# Side-chain changes in a nanobody against glutamyl-tRNA amidotransferase

The target is a gammaproteobacterial glutamyl-tRNA amidotransferase, or possibly one domain of it. The starting site centres on a helix near its C-terminus, where hydrophobic and basic side chains lie together, and extends onto neighbouring strands.

Target sequence: MTSSFKLDEDFEYFLEKFSTPFEQVPCSTETINRYKGKLPSRLLEYWREYGFCGFHDGLFWIVNPEDFEDIVDEWLSPTDILDHDIYHVFARNAFGDLFLWGEETGQKYKLSTSKGWIIEREGDPRPEHNSRIEWFFGGQTIDLHDIDDEDDNPLFEQCVKNLGALKSDEMFGFVPSLIAGGETKLENIHKVNIFVHLSLLAQFGQIEVLDKNALRKKAFGL

Starting binder, a 118-residue nanobody: QVKLEESGGGLVQAGGSLRLSCAASGSILKFLFMGWFRQAPGKEREFVADIWIEDGATYYADSVKGRFTIYRDNYKNTVYLQMNSLKPEDTAVYYCNALDDQDLKAYWGQGTQVTVSS

Co-folded model of the target and the binder:
């Protein structure tokens, strides 16, 4: 991996904000070939240069979608979402948010797993164009991936202080879960295996699909 | 914590125009959408328009379609509501609103008065 590699301006801006990656796993040619034509070519370029890796003590991760195939199935199979496209997790954060890419629809769904939400967005009519994935990375900030406690204090830095930085298979999970009525408090957060935890949340939690009308109703306070 | 501040309200004659602004104190990229609601005296707060941050898609209440235009300036972290062909029925306090992408927490501005005289 070389520091002389040049990526698009948006990804370079992302690196400026999130600093150097850690826990890098090189992306094999086999993996590139598996996703060629299914994911934006720009994302595959990011994989070639940085592999699969974490940023900012594990707040944000570029992930291998193959590792999340079972999780996607567990979370989406109770809905009709899988009837319409094939979805790949390409990024995740410390609290278990999963960023999906649909082969035909681009960035249409996000899983807010700690809350049991499947958030529906508009999607991308031209998902093969690189602009959406470039914009996605350029727009990421530290505060977008943090969670505030009930007093509006950000939790991630304190989680790292108390529990250490995350490894590639770890997340900060709430126990008891927020879905089951747990509170957003530092003392309720544990370092857990992400695959085990997200699978358990899919089984125990009530999953809610929030389309644009439902989201607008939440903003109205209705 | 992001705060929303409206400006641009005021008194205008029917048929006139105003542009409302809603400036966020931080990045608007954290929001699924930003938009506007209004509340006339003695009425319930009603939806006016929103813009979805990811793709720029817009949606309008039927009562304002064709007269109002919502748009954003990502550079300034600001959303605008251009209001044309104003009617006395548009008289209300206009509130900026946004929905957080991560926790679905709603943010509201303090409101700005729009008064349309006949």
């Amino acid at each position: 991996m070389t520091s002389s590699f040049k990526l698009d301006e948006d990804f370079e801006y992302f690196l400026e904000k999130f600093s150097t990656p850690f826990e890098q796993v090189p992306c094999s040619t086999e993996t590139i070939n598996r996703y060629k034509g299914k994911l934006p070519s720009r994302l595959l370029e990011y994989w070639r240069e940085y592999g699969f890796c974490g940023f900012h003590d594990g707040l944000f991760w570029i992930v291998n979608p193959e590792d999340f195939e079972d999780i996607v199935d567990e979370w989406l199979s109770p809905t009709d979402i899988l009837d319409h496209d094939i979805y790949h997790v390409f990024a995740r954060n410390a609290f278990g948010d999963l960023f999906l890419w649909g082969e035909e629809t681009g960035q249409k769904y996000k899983l807010s797993t700690s809350k049991g939400w499947i958030i529906e967005r508009e999607g991308d009519p031209r998902p093969e164009h690189n602009s959406r994935i470039e914009w996605f990375f350029g727009g990421q900030t530290i505060d977008l991936h943090d969670i505030d406690d009930e007093d509006d204090n950000p939790l991630f830095e304190q989680c790292v202080k108390n529990l250490g930085a995350l490894k590639s298979d770890e997340m900060f999970g709430f126990v008891p879960s927020l879905i089951a009525g747990g509170e957003t408090k530092l003392e309720n957060i544990h370092k857990v295996n992400i695959f085990v935890h997200l699978s358990l949340l899919a089984q125990f939690g009530q999953i809610e699909v929030l389309d644009k009308n439902a989201l607008r109703k939440k903003a109205f306070g209705l | 914590q992001v705060k929303l501040e409206e400006s641009g309200g005021g008194l205008v004659q029917a048929g006139g125009s105003l542009r409302l602004s809603c400036a966020a104190s931080g990045s608007i990229l954290k929001f699924l959408f930003m938009g506007w609601f209004r509340q006339a005296p003695g009425k319930e707060r009603e939806f006016v328009a929103d813009i979805w941050i990811e793709d720029g898609a817009t949606y309008y209440a039927d009562s304002v379609k064709g007269r109002f235009t919502i748009y954003r300036d990502n550079y300034k972290n600001t959303v605008y509501l251009q209001m044309n062909s104003l009617k006395p029925e548009d008289t209300a306090v206009y509130y900026c609103n946004a929905l957080d992408d991560q926790d679905l927490k709603a943010y509201w501005g303090q409101g700005t008065q729009v008064t349309v005289s006949s």

All structures and effects on binding are computed predictions, not measurements. Residues are numbered sequentially along each chain, without an antibody numbering scheme. Each step changes the binder and is compared with the running best.

## The CDR loops and the C-terminal helix

In step 1, introducing K30R in CDR1 with D101A and K105R in CDR3 is predicted to leave binding intact. R30 forms a salt bridge with target D148, whereas the lysine has no steady partner. Position 101 trades a glancing contact with target K110 for one with W117, and position 105 stays unengaged. The changes are not kept.

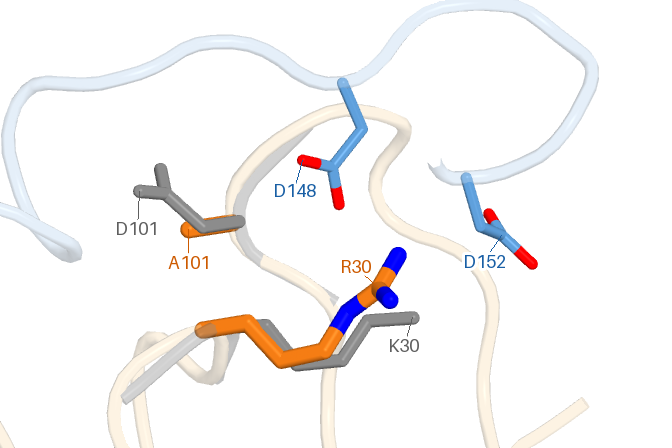
K30R and D101A near target D148 and D152, with the old binder laid onto the new pose, old side chains in gray, new ones in orange and target residues in blue. These views use one predicted model apiece and draw its polar contacts as dashes; some don't hold up in repeat predictions, and the text doesn't count them.

In step 2, D50V in CDR2 can be regarded as a predicted downgrade to binding. D50 forms a salt bridge with target R216, which valine cannot replace. That loss is a plausible cause, although the variant's placement is too uncertain to show new contacts. D50 stays.

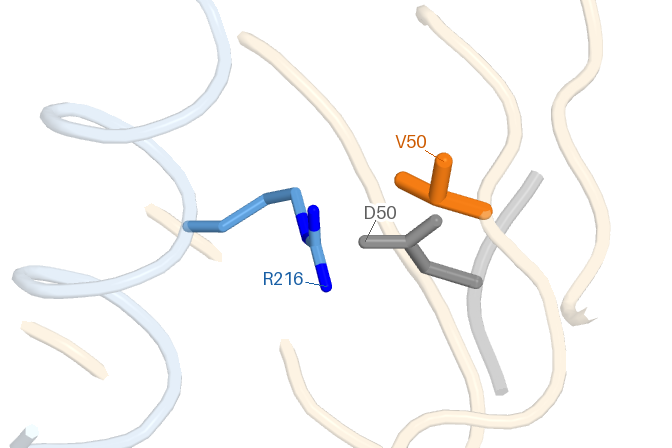
D50V beside target R216.

When step 3 introduces L29N in CDR1, A57S in CDR2 and A106L in CDR3, predicted binding improves. Alanine 106 touches only target A219, while the longer leucine also reaches F220. Position 57, previously unengaged, gains a hydrogen bond to target K212, which also pairs with binder D55. Position 29 still only grazes target G139 and L144, and binder F33 exchanges target L215 and A219 for F220. Covering F220 and engaging K212 could both help, but no single change can be credited. All three are carried forward.

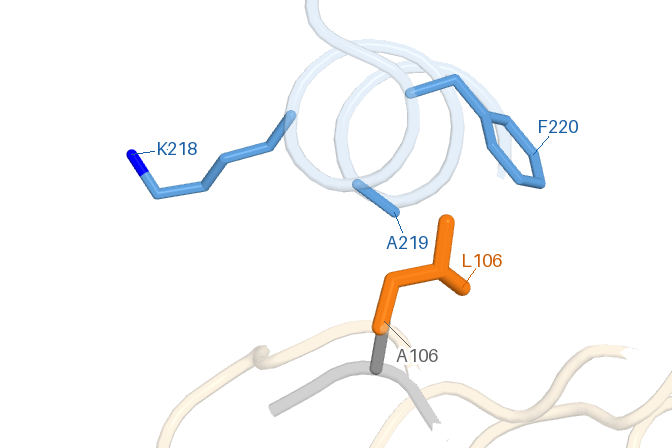
A106L with target K218, A219 and F220.

In step 4, introducing L106M into CDR3 sharply lowers the binder's predicted affinity. Methionine still meets target A219 and F220, but the pose shifts and binder F33 and F37 both lose F220. The flexible, unbranched chain may support this hydrophobic cluster less well than leucine, which is retained.

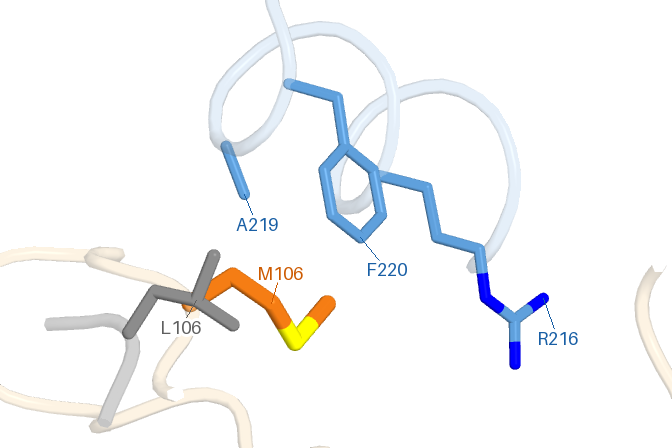
L106M with target R216, A219 and F220.

With the CDR3 change L99Y included in step 5, the binder is expected to outbind the running best. Both side chains rest against target A219, so the visible differences lie elsewhere. Binder F33 regains A219 and binder D103 hydrogen-bonds to the backbone of target D148, while binder D101 loses its salt bridges to target K110 and R121. The ring may seat the loop differently. Y99 is carried forward.

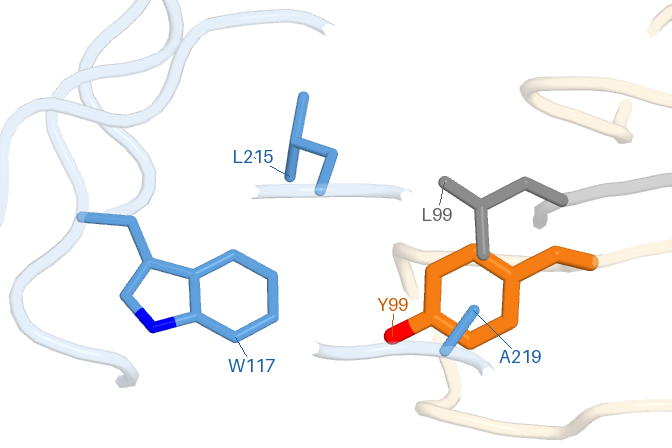
L99Y with target W117, L215 and A219.

## CDR1 and its neighbours

In step 6, L32I and F33L in CDR1 with D55E in CDR2 appear to leave the modelled binder far worse at binding. I32 preserves the contact with target L215, but L33 keeps only R216, giving up the phenylalanine's contacts with A219 and F220. E55 loses the salt bridge to target K212 and lies against the like-charged E122. Both the hydrophobic and the electrostatic losses may contribute, and the set is discarded.

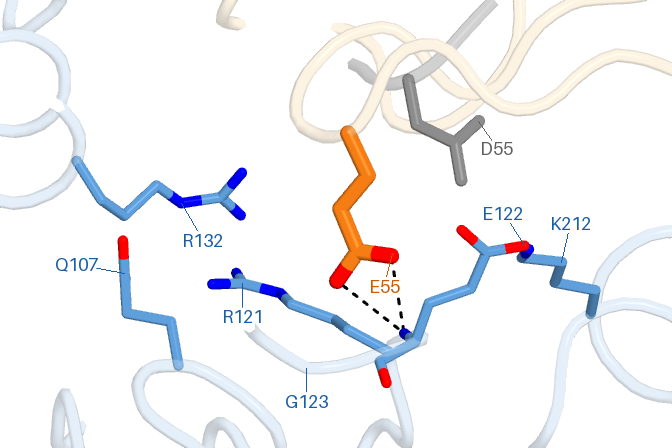
D55E among target Q107, R121, E122, G123, R132 and K212.

In step 7, introducing K30R alone is predicted to lower binding. In the running best, K30 now lies against target L144 and hydrogen-bonds to the backbone of D143. Arginine keeps L144 and forms a salt bridge with D143 instead, but binder F33 and Y59 lose target R216, and binder N97 loses F220. The new ion pair seems to come at the expense of helix contacts, so K30 stays.

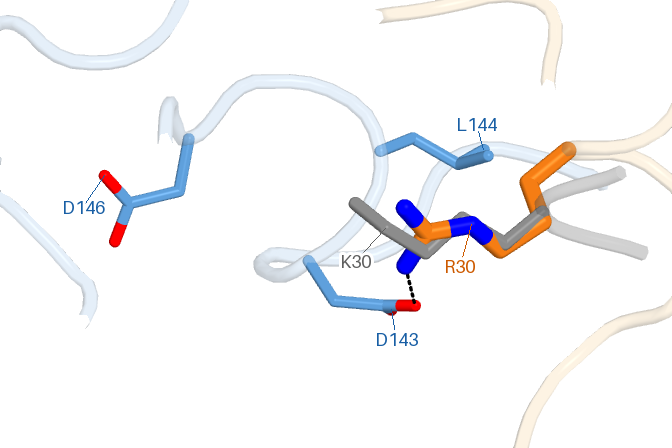
K30R with target D143, L144 and D146.

In step 8, L32S in CDR1 amounts to a downgrade in predicted binding. Leucine nestles against target L215, whereas the small, polar serine finds no lasting partner. This part of the helix probably needs a hydrophobic neighbour, and L32 is retained.

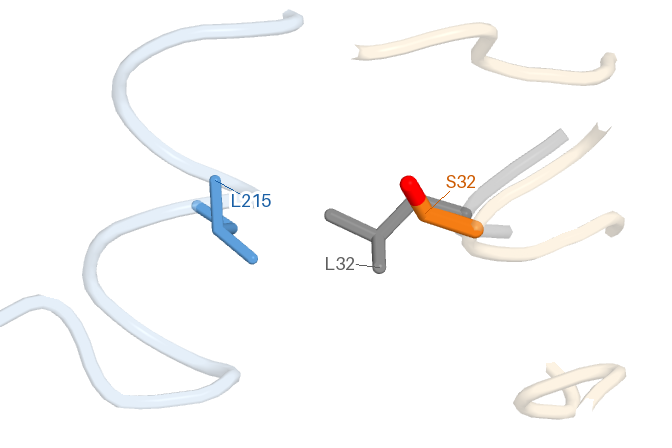
L32S beside target L215.

## Aromatic side chains along the helix

When step 9 introduces Y99F into CDR3 of the running best, predicted binding declines. The ring still meets target A219, and binder Q1 gains a hydrogen bond to target D152. Only the hydroxyl has been removed, but it has no evident target partner, so the contacts do not explain the decline. Y99 stays.

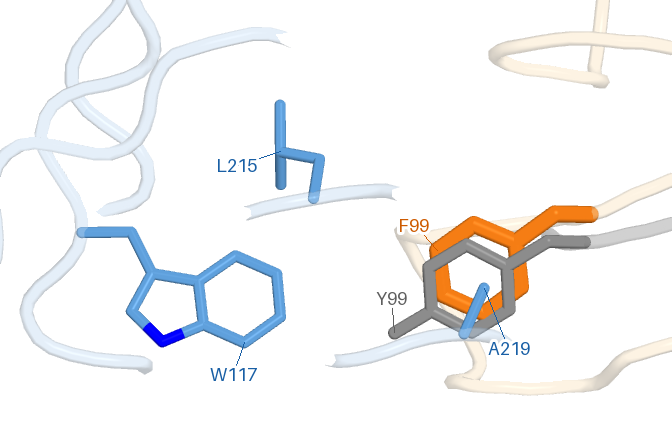
Y99F with target W117, L215 and A219.

In step 10, introducing Y99D greatly lowers the binder's computed affinity. Aspartate only skims target A219 and F220, and the pose shifts. Binder F33 loses A219, while binder Q102 and D103 lose their hold on target I147 and the D148 backbone, respectively. A short, charged side chain is probably ill suited to this nonpolar surface, and the change is dropped.

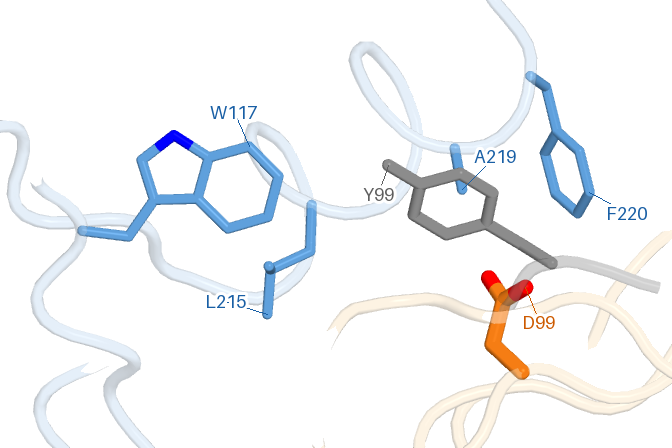
Y99D with target W117, L215, A219 and F220.

With the CDR1 change F33Y included in step 11, the binder is expected to underperform the running best by a wide margin. Tyrosine keeps target A219 and F220 but loses R216, and binder N97 parts from F220. The added hydroxyl may crowd the cluster or be costly to bury. F33 is retained.

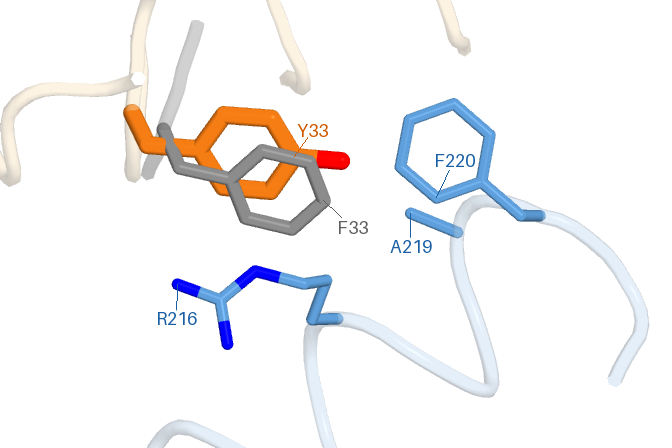
F33Y with target R216, A219 and F220.

In step 12, W52D in CDR2 appears to leave the modelled binder worse at binding. Tryptophan spans target K212, L215 and R216. Aspartate forms salt bridges with target R121 and K212 but gives up L215 and R216, and binder W108 loses F220. Complementary charge apparently does not make up for the aromatic surface, so W52 stays.

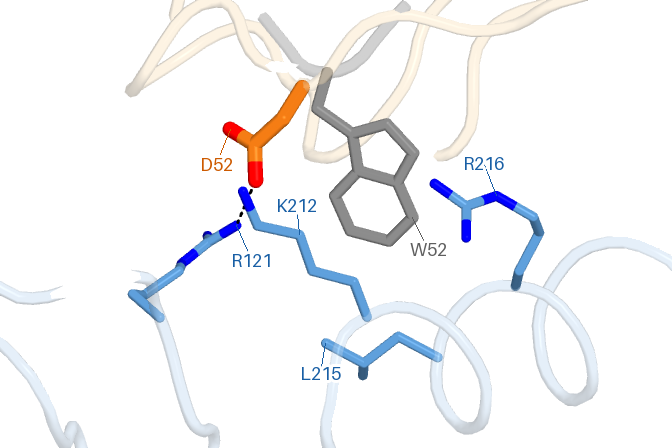
W52D with target R121, K212, L215 and R216.

## The target's acidic loop

In step 13, introducing D103S in CDR3 is predicted to raise binding. Aspartate hydrogen-bonds to the backbone of target D148 but also brings its negative charge close to that residue's carboxylate. Serine keeps the bond and the close fit without the charge, which likely relieves repulsion. Binder V2 also gains a backbone hydrogen bond to target D152, although the acidic binder D100 now approaches D148. S103 is carried forward.

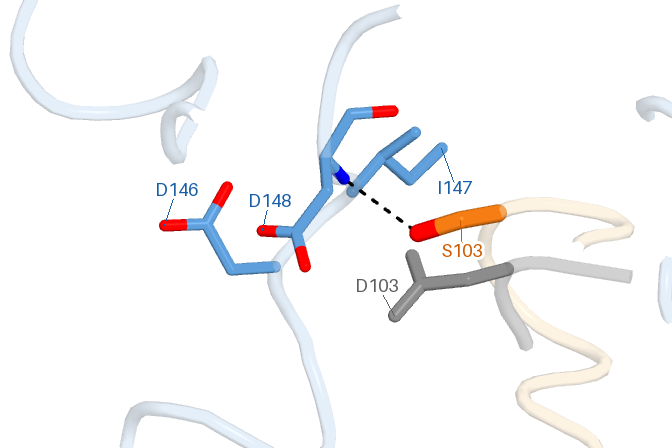
D103S with target D146, I147 and D148.

In step 14, Y59V in CDR2 with S103T and L106V in CDR3 can be regarded as a large downgrade to predicted binding. T103 still touches target D148 but loses the hydrogen bond to its backbone. V59 keeps target R216, and V106 keeps F220 while adding A219, though each valine is smaller than the residue it replaces. Binder W52 also loses R216. The cost cannot be assigned to one change, and none is kept.

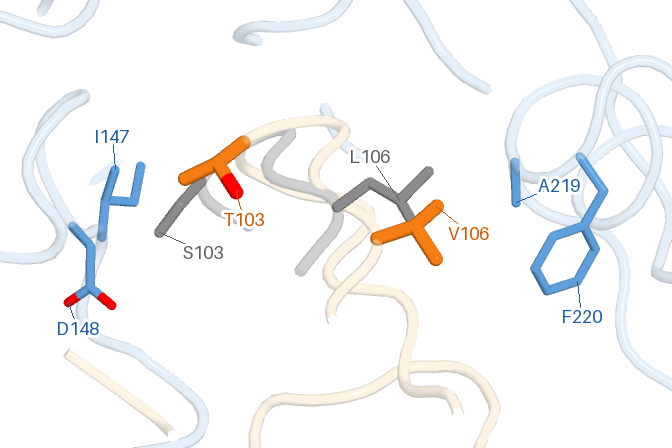
L106V and S103T with target I147, D148, A219 and F220.

When step 15 introduces K30F in CDR1, D50Y in CDR2 and Y107L in CDR3, predicted binding declines steeply. The pose shifts, and position 30 abandons its current salt bridge with target D148 to lie against F136, G139 and Q140. Y50 touches target F220 and replaces the salt bridge to R216 with a hydrogen bond. L107 has no steady partner, whereas the tyrosine hydrogen-bonds to target D152. The new nonpolar contacts seem not to repay the lost polar ones, and the set is discarded.

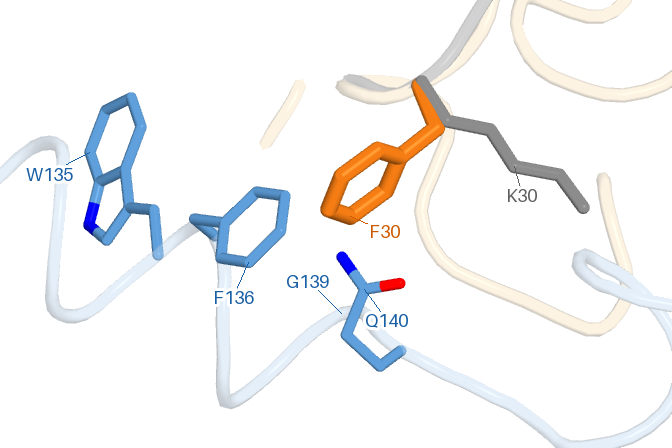
K30F near target W135, F136, G139 and Q140, with the old binder laid onto the new pose.

## The helix face and its margins

In step 16, introducing L106I into CDR3 keeps the binder's predicted affinity about the same. Isoleucine meets target F220 as leucine does, although binder W52 loses target R216. Set beside the methionine result, this suggests that the position suits a branched side chain of leucine's size. L106 stays.

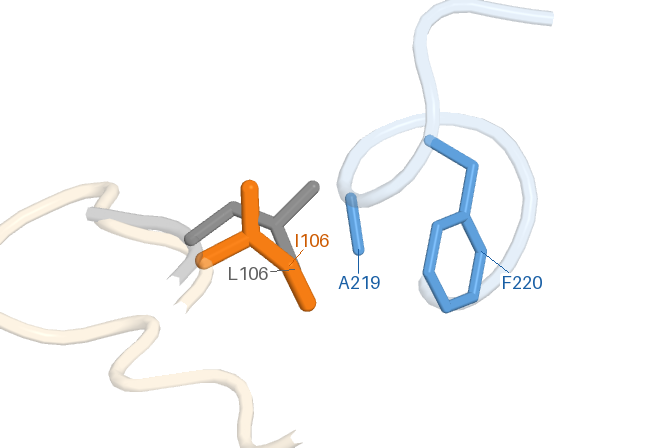
L106I with target A219 and F220.

With Y99W included in CDR3 in step 17, the binder is expected to track the running best closely. Tryptophan preserves the contact with target A219, while the backbone of binder D101 loses its hydrogen bond to target K115. Unlike leucine, phenylalanine and aspartate, both tyrosine and tryptophan combine a ring with a polar group, which may be what this position favors. Y99 is retained.

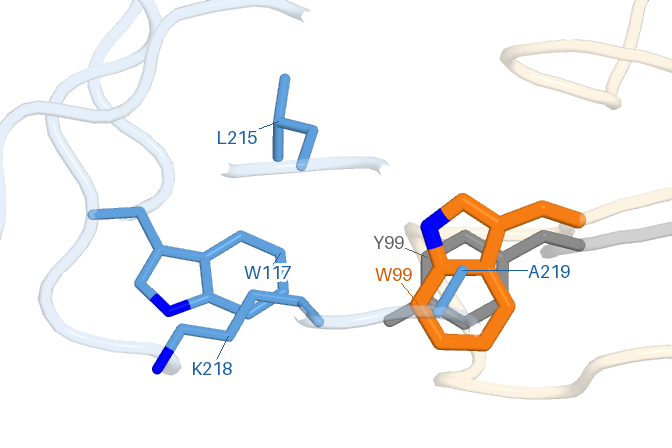
Y99W with target W117, L215, K218 and A219.

In step 18, N29S in CDR1, W52F in CDR2 and D101S in CDR3 appear to leave the modelled binder no better or worse at binding. F52 keeps target K212 but loses L215 and R216, while binder D50 adds close contact with R216. Position 29 remains peripheral, and S101 loses the backbone hydrogen bond to target K115. A smaller ring may suffice at position 52, although the accompanying changes could mask a cost. The running best is unchanged.

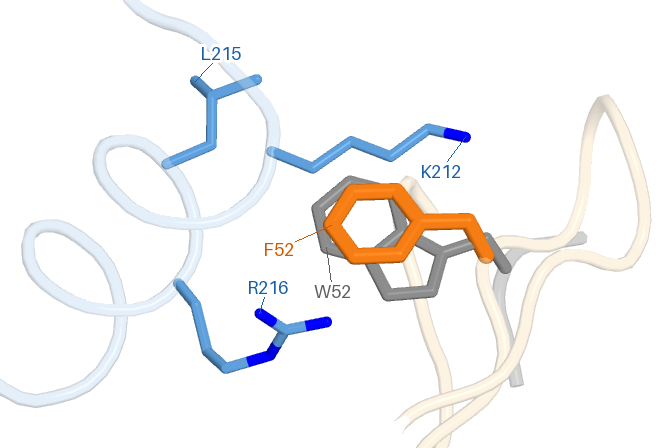
W52F with target K212, L215 and R216.

## The whole interface

The overall best is the design from step 13. It carries L29N, A57S, L99Y, D103S and A106L, has a confidently modelled interface, and is predicted to bind far better than the starting nanobody.

Final sequence: QVKLEESGGGLVQAGGSLRLSCAASGSINKFLFMGWFRQAPGKEREFVADIWIEDGSTYYADSVKGRFTIYRDNYKNTVYLQMNSLKPEDTAVYYCNAYDDQSLKLYWGQGTQVTVSS

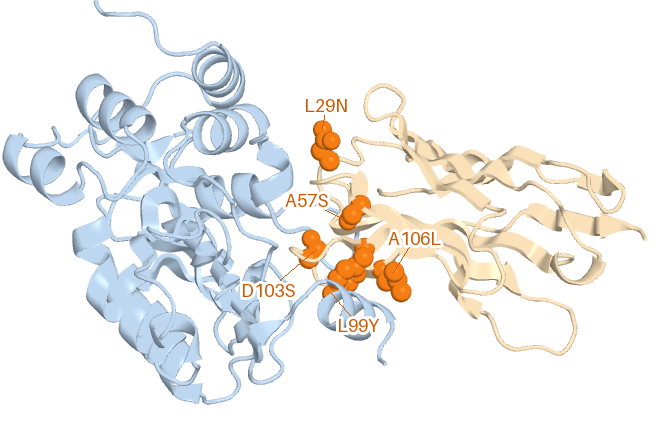
The final complex, with the target in pale blue, the binder in pale orange and side chains that differ from the start as orange spheres.

The predictions favor a closely fitted hydrophobic cover over target L215, A219 and F220. On the binder, this means a nonpolar residue such as leucine at 32, phenylalanine at 33, tyrosine or tryptophan at 99, and leucine or isoleucine at 106. An aromatic residue at 52 extends the cover along the helix, and framework F37 and W108 also meet F220.

Around this core, the favored binder pairs D50 with target R216, and D55 and S57 with target K212. It meets the acidic loop with lysine at 30, a small neutral hydrogen-bonding residue such as serine at 103, and Y107 against target D152. The predictions disfavor aspartate at 52, 99 or 103, removing the acid at 50, a small polar residue at 32, methionine at 106, and either adding a ring hydroxyl at 33 or removing it at 99. They also caution against gaining salt bridges at the cost of contact with the helix.